The target is the chemotaxis protein CheW from Luteibacter pinisoli.

Target sequence: MAGTGTWPVSDSKREGRDLWLGFSLKGQRYAVSLAAVREVIRPGDITPVPGAPTDVLGIVNLRGQIVPVLDGRRRFGLDGQVAVEELDAQRVIVFDDSGTTVGLRIDVIGDMLQFDPAEVSPPPPGRAERRDDPVSGVIARDDGFIALVDVPRLCRA

Starting binder sequence: MSEEERELEERYERLQREFYALLKREFRKYVKEGDDEGLKKMFDYFKRFLEVETVDEFEKLVEEMQ

Co-folded model of the target and the binder:
């Protein structure tokens, strides 16, 4: 007799099941909620937009949709360009958040992460007090910290 | 919680951990290969994994990936 595969998942097992997509900018680690991630694309032909803010690279045409693309390094207050040998790893993470679609150019896609919400600390004092700073928290790992990115705040800039 | 429910829960937790490890391994492979279409598929699998509410739904997801 079949039919034994319908056991419910306990509510306690759903805690901490959120997943976060890791990425890097200038060797620093960040993560964003997977729920907000639509897809990842290569930085193709980004069309500059005259008069756009300095952290906006331009727009891309994503299957007929015009999507603005942010420069991740500038958006997070980092300087410099990716080394030539590392250009192939660059990507644009495309986010959907409450009807808004935005791309973020990042240096390297990282790992998929899961963590207990209790592991989250506030961002460093100088960082946390800036209104346009998209970093909402940090988690510790053996080899450093991972900054958590709030997508709504990222999109508001 | 009954002994039967505890045993099933423990078995299911183990299977979820094993499947999650498989998803991460495939994801890392696609990242290394630079395969963006593969990454898009993996985002879908991860999101569906988060939405699984029953063992039957979990087993169907595992079958679809294979």
């Amino acid at each position: 007799m079949a039919g034994t595969g319908t056991w419910p998942v306990s509510d306690s097992k759903r805690e901490g099941r959120d997943l976060w997509l890791g990425f890097s900018l200038k060797g620093q680690r960040y993560a964003v909620s997977l729920a907000a991630v639509r897809e990842v694309i290569r930085p193709g032909d980004i069309t500059p937009v005259p008069g756009a803010p300095t952290d906006v690279l331009g727009i891309v045409n994503l299957r007929g949709q015009i999507v603005p693309v942010l420069d991740g390094r500038r958006r997070f207050g980092l300087d410099g360009q990716v080394a030539v040998e590392e250009l192939d790893a660059q990507r644009v993470i495309v986010f959907d958040d409450s009807g808004t679609t935005v791309g973020l150019r990042i240096d390297v896609i990282g790992d998929m992460l899961q963590f207990d919400p209790a592991e989250v600390s506030p961002p460093p004092p100088g960082r946390a007090e800036r209104r346009d700073d998209p970093v909402s928290g940090v988690i510790a790992r053996d080899d450093g910290f991972i900054a958590l990115v709030d997508v709504p705040r990222l999109c508001r800039a | 919680m009954s002994e039967e429910e505890r045993e099933l829960e423990e078995r299911y937790e183990r299977l979820q951990r094993e499947f999650y490890a498989l998803l991460k391994r495939e994801f890392r492979k696609y990242v290394k290969e630079g395969d963006d279409e593969g990454l898009k598929k993996m985002f879908d699998y991860f999101k569906r994994f988060l939405e699984v509410e029953t063992v039957d739904e979990f087993e169907k997801l595992v079958e679809e990936m294979q």

All structures here are modeled, so read every effect on binding as a prediction rather than a measurement.

## Position 51

The binder's Glu51, in helix 2, has no lasting contact with the target. If we introduce Glu51→Asp, does predicted binding go down?

Yes, it drops sharply, and the variant cannot be placed reliably on the target. Contacts don't explain this, though aspartate's weaker taste for helices may matter. The starting design remains the parent, the best so far, on which each variant is built.

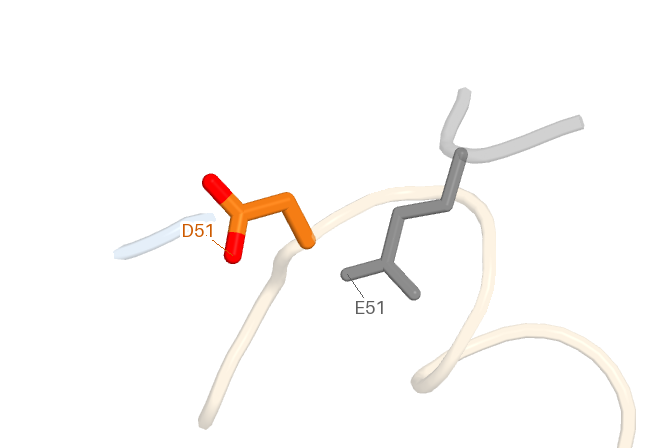
Glu51→Asp, with no target residue near enough to draw; close-ups show old side chains in gray, new ones in orange and target residues in blue. Throughout, dashed lines are the polar contacts of just the one model drawn; the discussion ignores those that don't recur across predictions.

## Position 13

In binder helix 1, Glu13 forms a salt bridge with the target's Lys13. What does Glu13→Arg do to predicted affinity?

It leaves it about unchanged. Arginine lies against the target's Val9 and Lys13, and the added contact may offset the meeting of two positive charges. The parent stays.

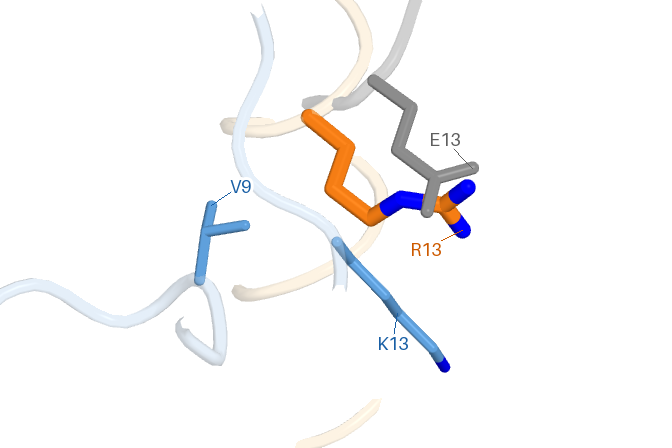
Glu13→Arg beside the target's Val9 and Lys13.

## Positions 20 and 46

The binder's Tyr20, in helix 1, rests on the target's Leu19, while Phe46, in helix 2, covers Leu19, Leu34 and Met112. How would binding shift with Tyr20→Phe and Phe46→Met?

It would likely weaken greatly, so neither is kept. Phe20 holds the target's Leu19 and adds Gln114, but Met46 retains only Leu34. A flexible chain may cover this hydrophobic patch less well than a ring, although either replacement could be responsible.

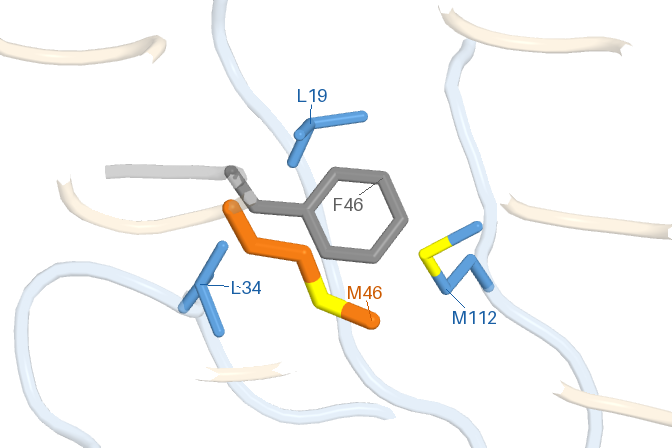
Phe46→Met with the target's Leu19, Leu34 and Met112.

## Positions 16 and 49

Gln16 in binder helix 1 grazes the target's Arg17, to which the backbone of Phe49, in helix 2, hydrogen-bonds. Is predicted binding preserved, improved or reduced following Gln16→Lys and Phe49→Leu?

It is reduced, and the parent stands. Both new residues touch the target's Glu15, and Lys16 forms a salt bridge with Asp18. Losing the Arg17 bond or the phenyl ring may outweigh those gains, but the two effects cannot be separated.

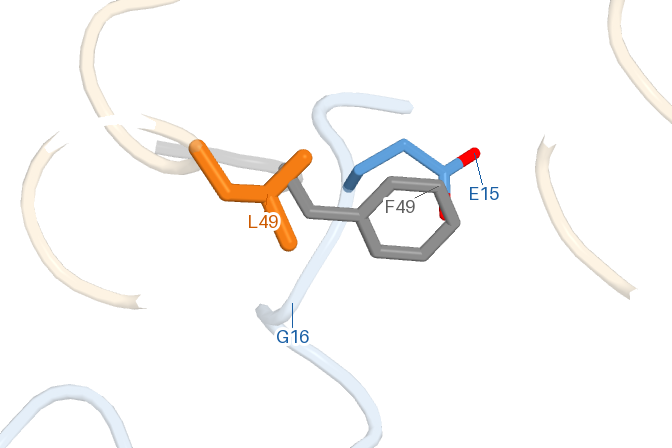
Phe49→Leu near the target's Glu15 and Gly16.

## Position 43

Phe43, in binder helix 2, sits against the target's Leu21, Leu34, Val37, Glu39, Val40 and Met112. If we introduce Phe43→Leu, does binding go down?

No, it is predicted to go up. Leucine touches only the target's Val40, while the binder's Phe27 now reaches Ile109 and its Leu39 reaches Val40. Perhaps the smaller side chain lets its neighbors settle against the target's strands. This variant becomes the parent.

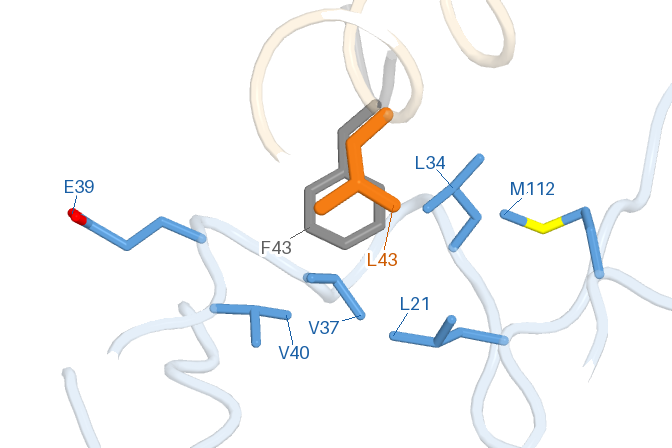
Phe43→Leu among the target's Leu21, Leu34, Val37, Glu39, Val40 and Met112.

## Position 52

Val52, in the binder loop after helix 2, only brushes the target's Val9. What does Val52→Tyr do to predicted affinity?

It lowers it greatly, leaving no dependable binding arrangement. A bulky ring may not fit this loop, and the replacement is dropped.

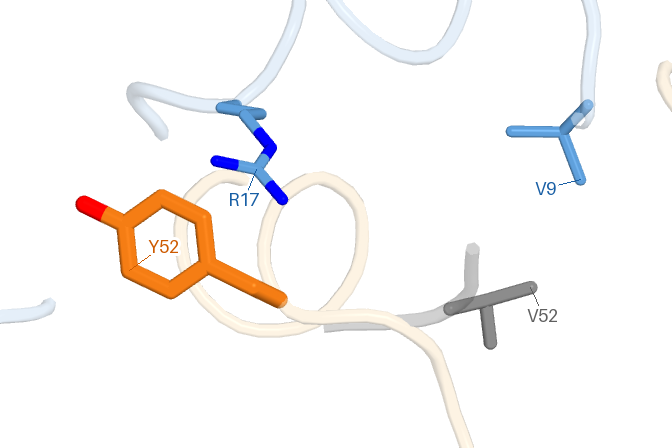
Val52→Tyr on the parent's pose, near the target's Val9 and Arg17.

## Positions 49 and 53

In this parent, Phe49 has no consistent target contact, and Glu53, in the following loop, makes a backbone-to-backbone hydrogen bond with the target's Val9. How would binding shift with Phe49→Arg and Glu53→Val?

It would likely weaken a great deal. Val53 keeps the bond and Arg49 finds no steady partner, but the binder moves and its Leu50 leaves the target's Arg17. Together the replacements add positive charge near a basic stretch of the target, which could be unfavorable. Neither is kept.

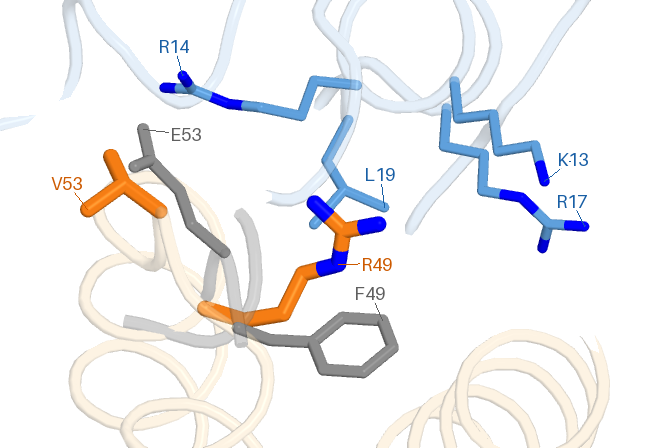
Glu53→Val and Phe49→Arg with the target's Lys13, Arg14, Arg17 and Leu19.

## Position 49

The binder's Phe49, still without a steady target partner, now changes alone. Is predicted binding preserved, improved or reduced following Phe49→Tyr?

It is greatly reduced, with no trustworthy placement, and the parent stays. Contacts offer no explanation. Since the variants carrying leucine and arginine here also fare worse, phenylalanine may support the binder's own fold.

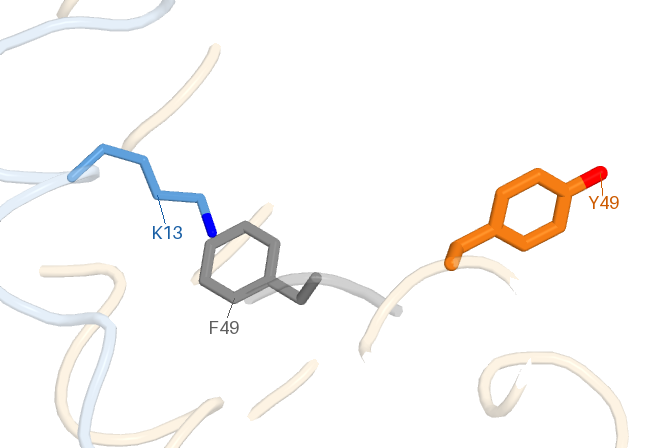
Phe49→Tyr on the parent's pose, near the target's Lys13.

## Position 13 revisited

The binder's Glu13 now merely skims the target's Ser10. If we introduce Glu13→Asp, does predicted binding go down?

No, it holds about steady, and the parent is retained. Aspartate forms a salt bridge with the target's Lys13, but with arginine also tolerated here, that pairing seems to matter little.

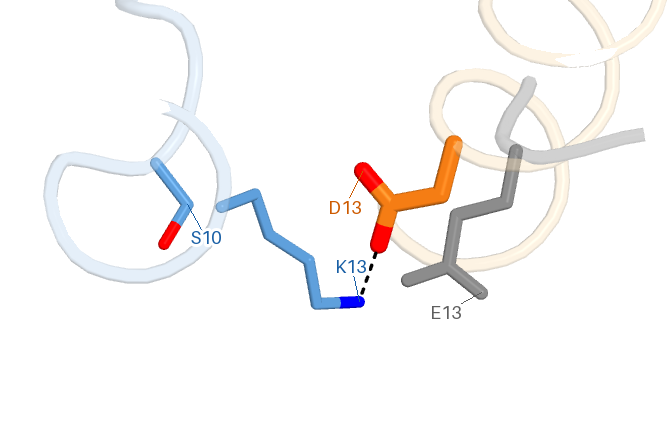
Glu13→Asp beside the target's Ser10 and Lys13.

## Positions 24 and 50

Lys24, in binder helix 1, lightly touches the target's Met112, and Leu50, in helix 2, lies against Arg17 and Leu19. What do Lys24→Glu and Leu50→Ser do to predicted affinity?

They lower it and are discarded. Glu24 meets the target's Met112 and Ser50 meets Glu15, but the binder shifts, losing its Arg28 salt bridge to Asp111 and its Gly34 hydrogen bond to Arg42. Those losses may account for the decline, whichever replacement causes them.

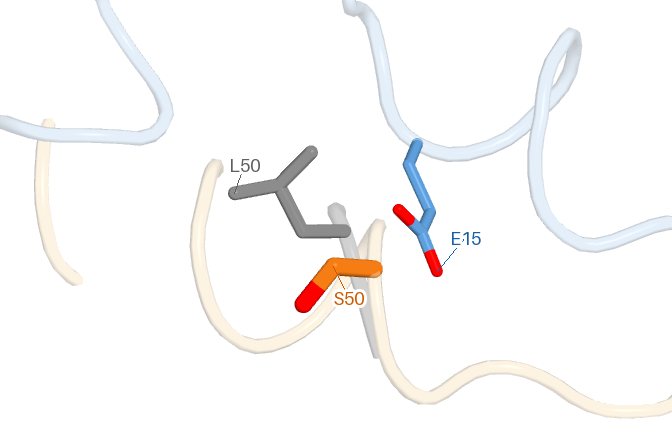
Leu50→Ser near the target's Glu15, with the parent laid onto the new pose.

## Position 36

Asp36, early in binder helix 2, forms salt bridges with the target's Arg42 and Arg91. How would binding shift if the binder took on Asp36→Thr?

It would likely weaken severely, as no convincing complex emerges. Neutral threonine cannot pair charges with the arginines, which probably removes an anchor. Asp36 stays.

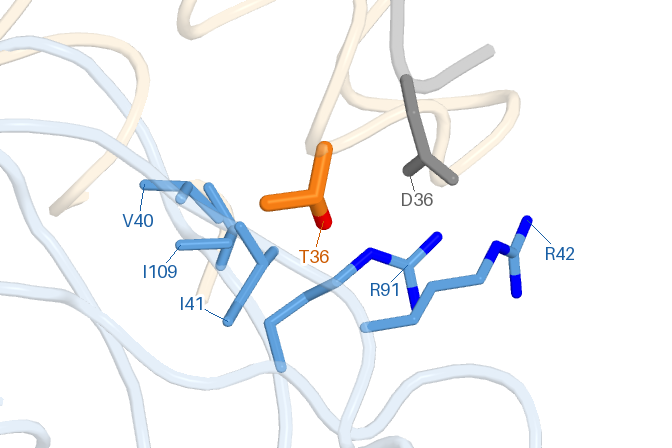
Asp36→Thr on the parent's pose, with the target's Val40, Ile41, Arg42, Arg91 and Ile109.

## Position 36 revisited

Serine is smaller than threonine and unbranched. At the same site, where aspartate bridges the target's Arg42 and Arg91, is predicted binding preserved, improved or reduced following Asp36→Ser?

It is greatly reduced, again without a reliable placement, so the parent stands. Two neutral replacements behaving alike suggest that the missing negative charge matters more than branching.

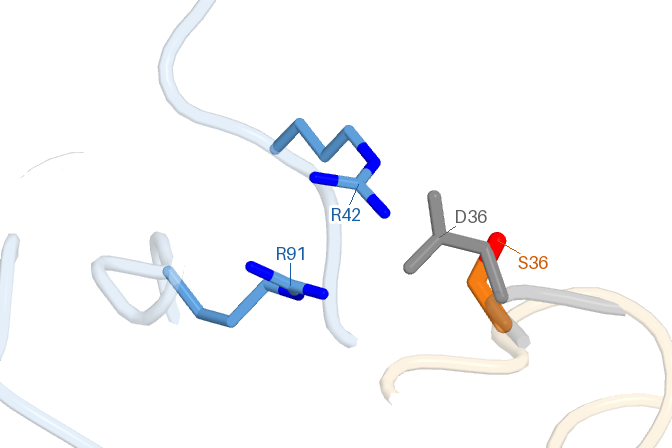
Asp36→Ser on the parent's pose, with the target's Arg42 and Arg91.

## Position 34

Gly34, in the loop between binder helices 1 and 2, hydrogen-bonds through its backbone to the target's Arg42. If we introduce Gly34→Gln, does predicted binding go down?

No, it stays much the same. Glutamine keeps the bond, which needs no particular side chain, and adds contact with the target's Asp88 to no evident benefit. The parent is unchanged.

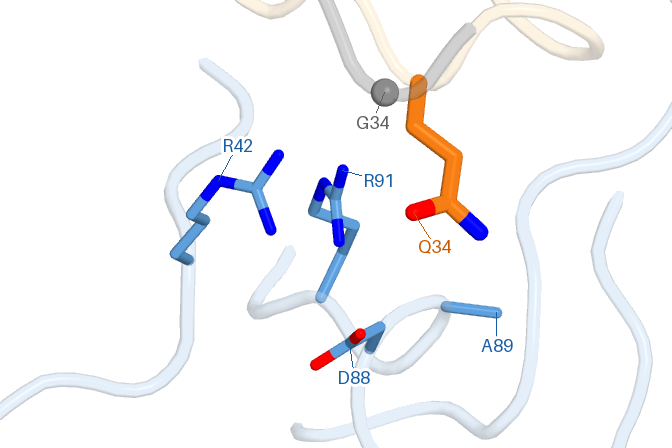
Gly34→Gln near the target's Arg42, Asp88, Ala89 and Arg91.

## Position 54

Thr54, in the loop before binder helix 3, leans on the target's Thr6. What does Thr54→Ala do to predicted affinity?

It lowers it sharply, and the binder's position becomes uncertain. Threonine often caps the start of a helix, so alanine may unsettle the segment that runs along the target's N-terminal residues. Thr54 stays.

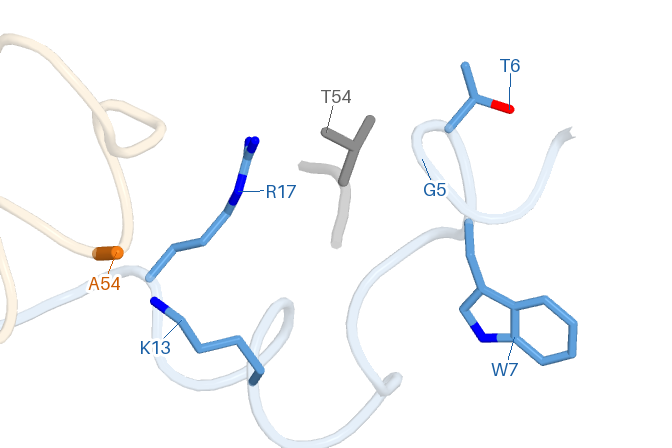
Thr54→Ala on the parent's pose, with the target's Gly5, Thr6, Trp7, Lys13 and Arg17.

## Position 50

The binder's Leu50 contacts the target's Arg17 and Leu19. How would binding shift if the binder took on Leu50→Arg?

It would probably strengthen. The binder repositions, and arginine touches the target's Glu15 and Ala35, hydrogen-bonding to both backbones. The binder's Tyr12 and Tyr20 also gain hydrogen bonds, to the target's Lys13 backbone and Asp18 respectively. These polar links seem to outweigh some lost hydrophobic contact, and the variant becomes the parent.

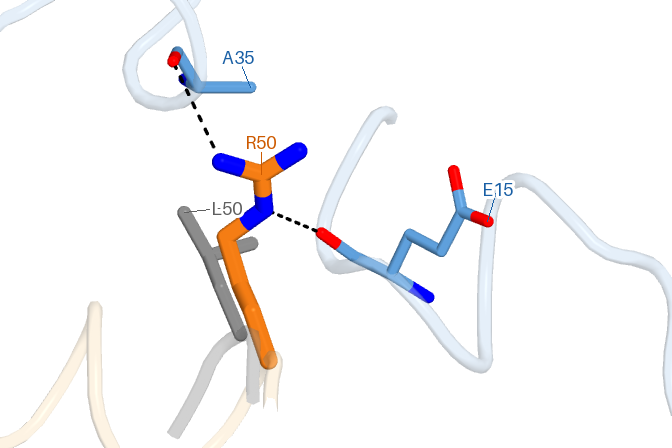
Leu50→Arg with the target's Glu15 and Ala35, the earlier binder laid onto the new pose.

## Position 27

Phe27, in binder helix 1, nestles against the target's Leu21, Ile109 and Met112. Is predicted binding preserved, improved or reduced following Phe27→His?

It is roughly preserved. Histidine touches the target's Asp111 and Met112 and hydrogen-bonds to the Gly110 backbone, while the binder's Tyr30 bonds to Arg91. These gains may balance the lost contacts, so the parent keeps Phe27.

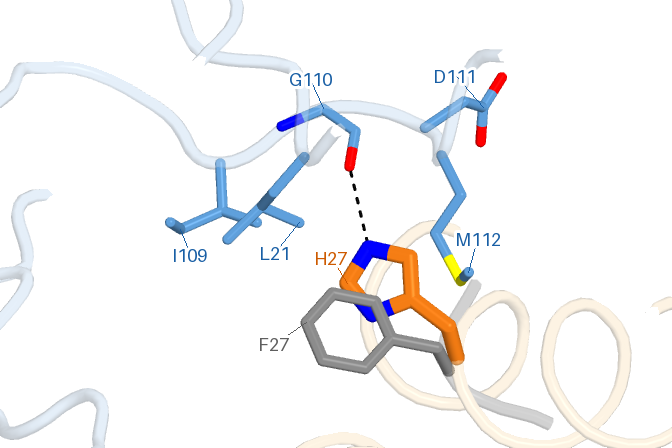
Phe27→His with the target's Leu21, Ile109, Gly110, Asp111 and Met112.

## Position 9

Glu9, in binder helix 1, has no persistent target contact in this parent. If we introduce Glu9→His, does predicted binding go down?

No, it holds about level. Histidine touches the target's Pro8, while the binder's Tyr12 loses its backbone partner, the target's Lys13. The trade appears even, and the parent remains.

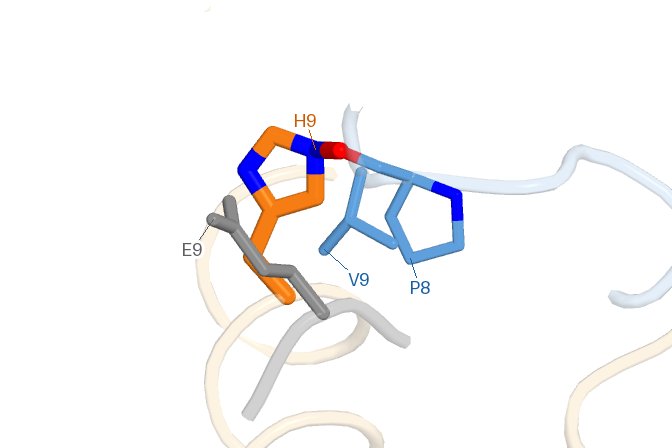
Glu9→His near the target's Pro8 and Val9.

## Positions 24 and 47

The binder's Lys24 now hydrogen-bonds to the target's Gln114, and Lys47, in helix 2, has no regular partner. What do Lys24→Tyr and Lys47→Arg do to predicted affinity?

They lower it, so both are dropped. Tyr24 touches the target's Met112 instead of Gln114, Arg47 remains unengaged, and the binder's Phe27 loses the target's Ile109. The missing Gln114 bond may contribute, but neither replacement is tested alone.

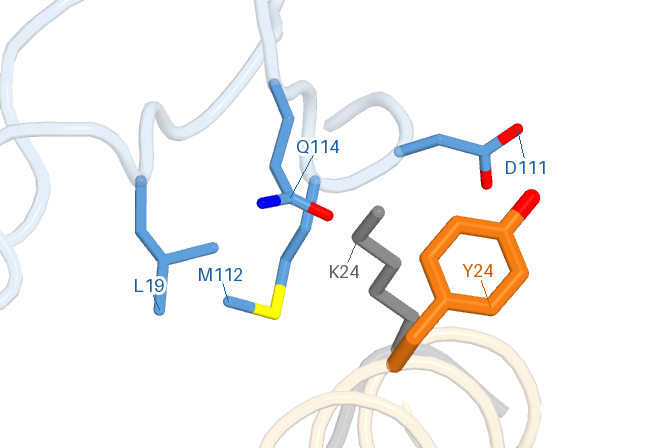
Lys24→Tyr with the target's Leu19, Asp111, Met112 and Gln114.

## Positions 39 and 46

In binder helix 2, Leu39 just grazes the target's Val40, while Phe46 contacts Gly16, Leu19, Leu34 and Ala35. How would binding shift with Leu39→Ile and Phe46→Tyr?

It would probably strengthen, and both are carried forward. Ile39 still only grazes the target's Val40. Tyr46 keeps Leu19, Leu34 and Ala35 and adds a hydrogen bond to Asp18. A ring with a polar tip plausibly suits this patch, though the gain belongs to the pair.

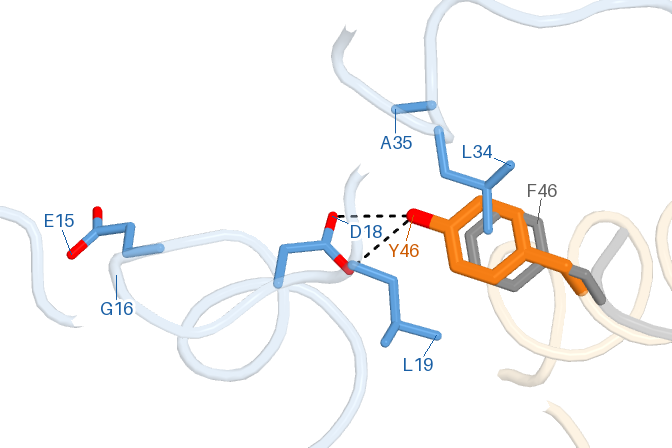
Phe46→Tyr with the target's Glu15, Gly16, Asp18, Leu19, Leu34 and Ala35.

## What the predictions favor

The best design combines Leu39→Ile, Phe43→Leu, Phe46→Tyr and Leu50→Arg. It is predicted to bind far better than the starting design, through a confidently modeled interface.

Final binder sequence: MSEEERELEERYERLQREFYALLKREFRKYVKEGDDEGIKKMLDYYKRFREVETVDEFEKLVEEMQ

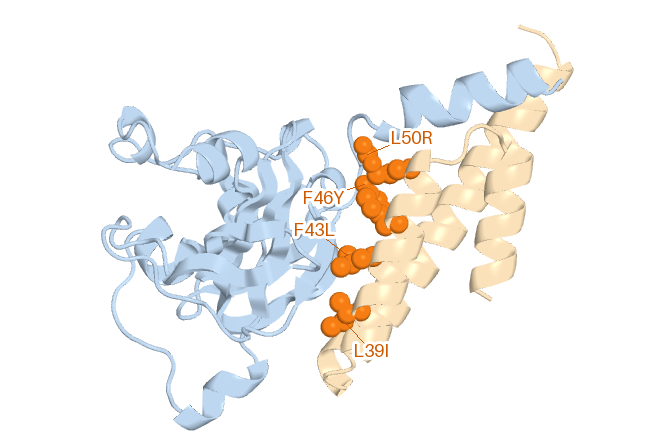
The final complex, with the target pale blue, the binder pale orange and the side chains that differ from the start as orange spheres.

The predictions favor a hydrophobic center ringed by polar partners. Leucine suits binder position 43 better than phenylalanine, ending up against the target's Val37, Glu39 and Val40. Position 46 appears to want an aromatic ring over the target's Leu19 and Leu34, and position 27 accepts phenylalanine or histidine beside Met112.

On one side, the target's Arg42 and Arg91 call for a negative charge at binder position 36. On the other, the target's Asp18 takes hydrogen bonds from the binder's Tyr20 and Tyr46 and, in the final complex, a salt bridge from Arg50. The binder's Lys24 and Arg28 pair with the target's Gln114 and Asp111. Binder positions 9, 13 and 34 tolerate the replacements tried, with little gain.

The modeled results argue against neutralizing Asp36, and against disturbing the binder's Phe49, Glu51, Val52 or Thr54. That stretch has few lasting side-chain contacts with the target, yet even modest replacements there bring large predicted losses.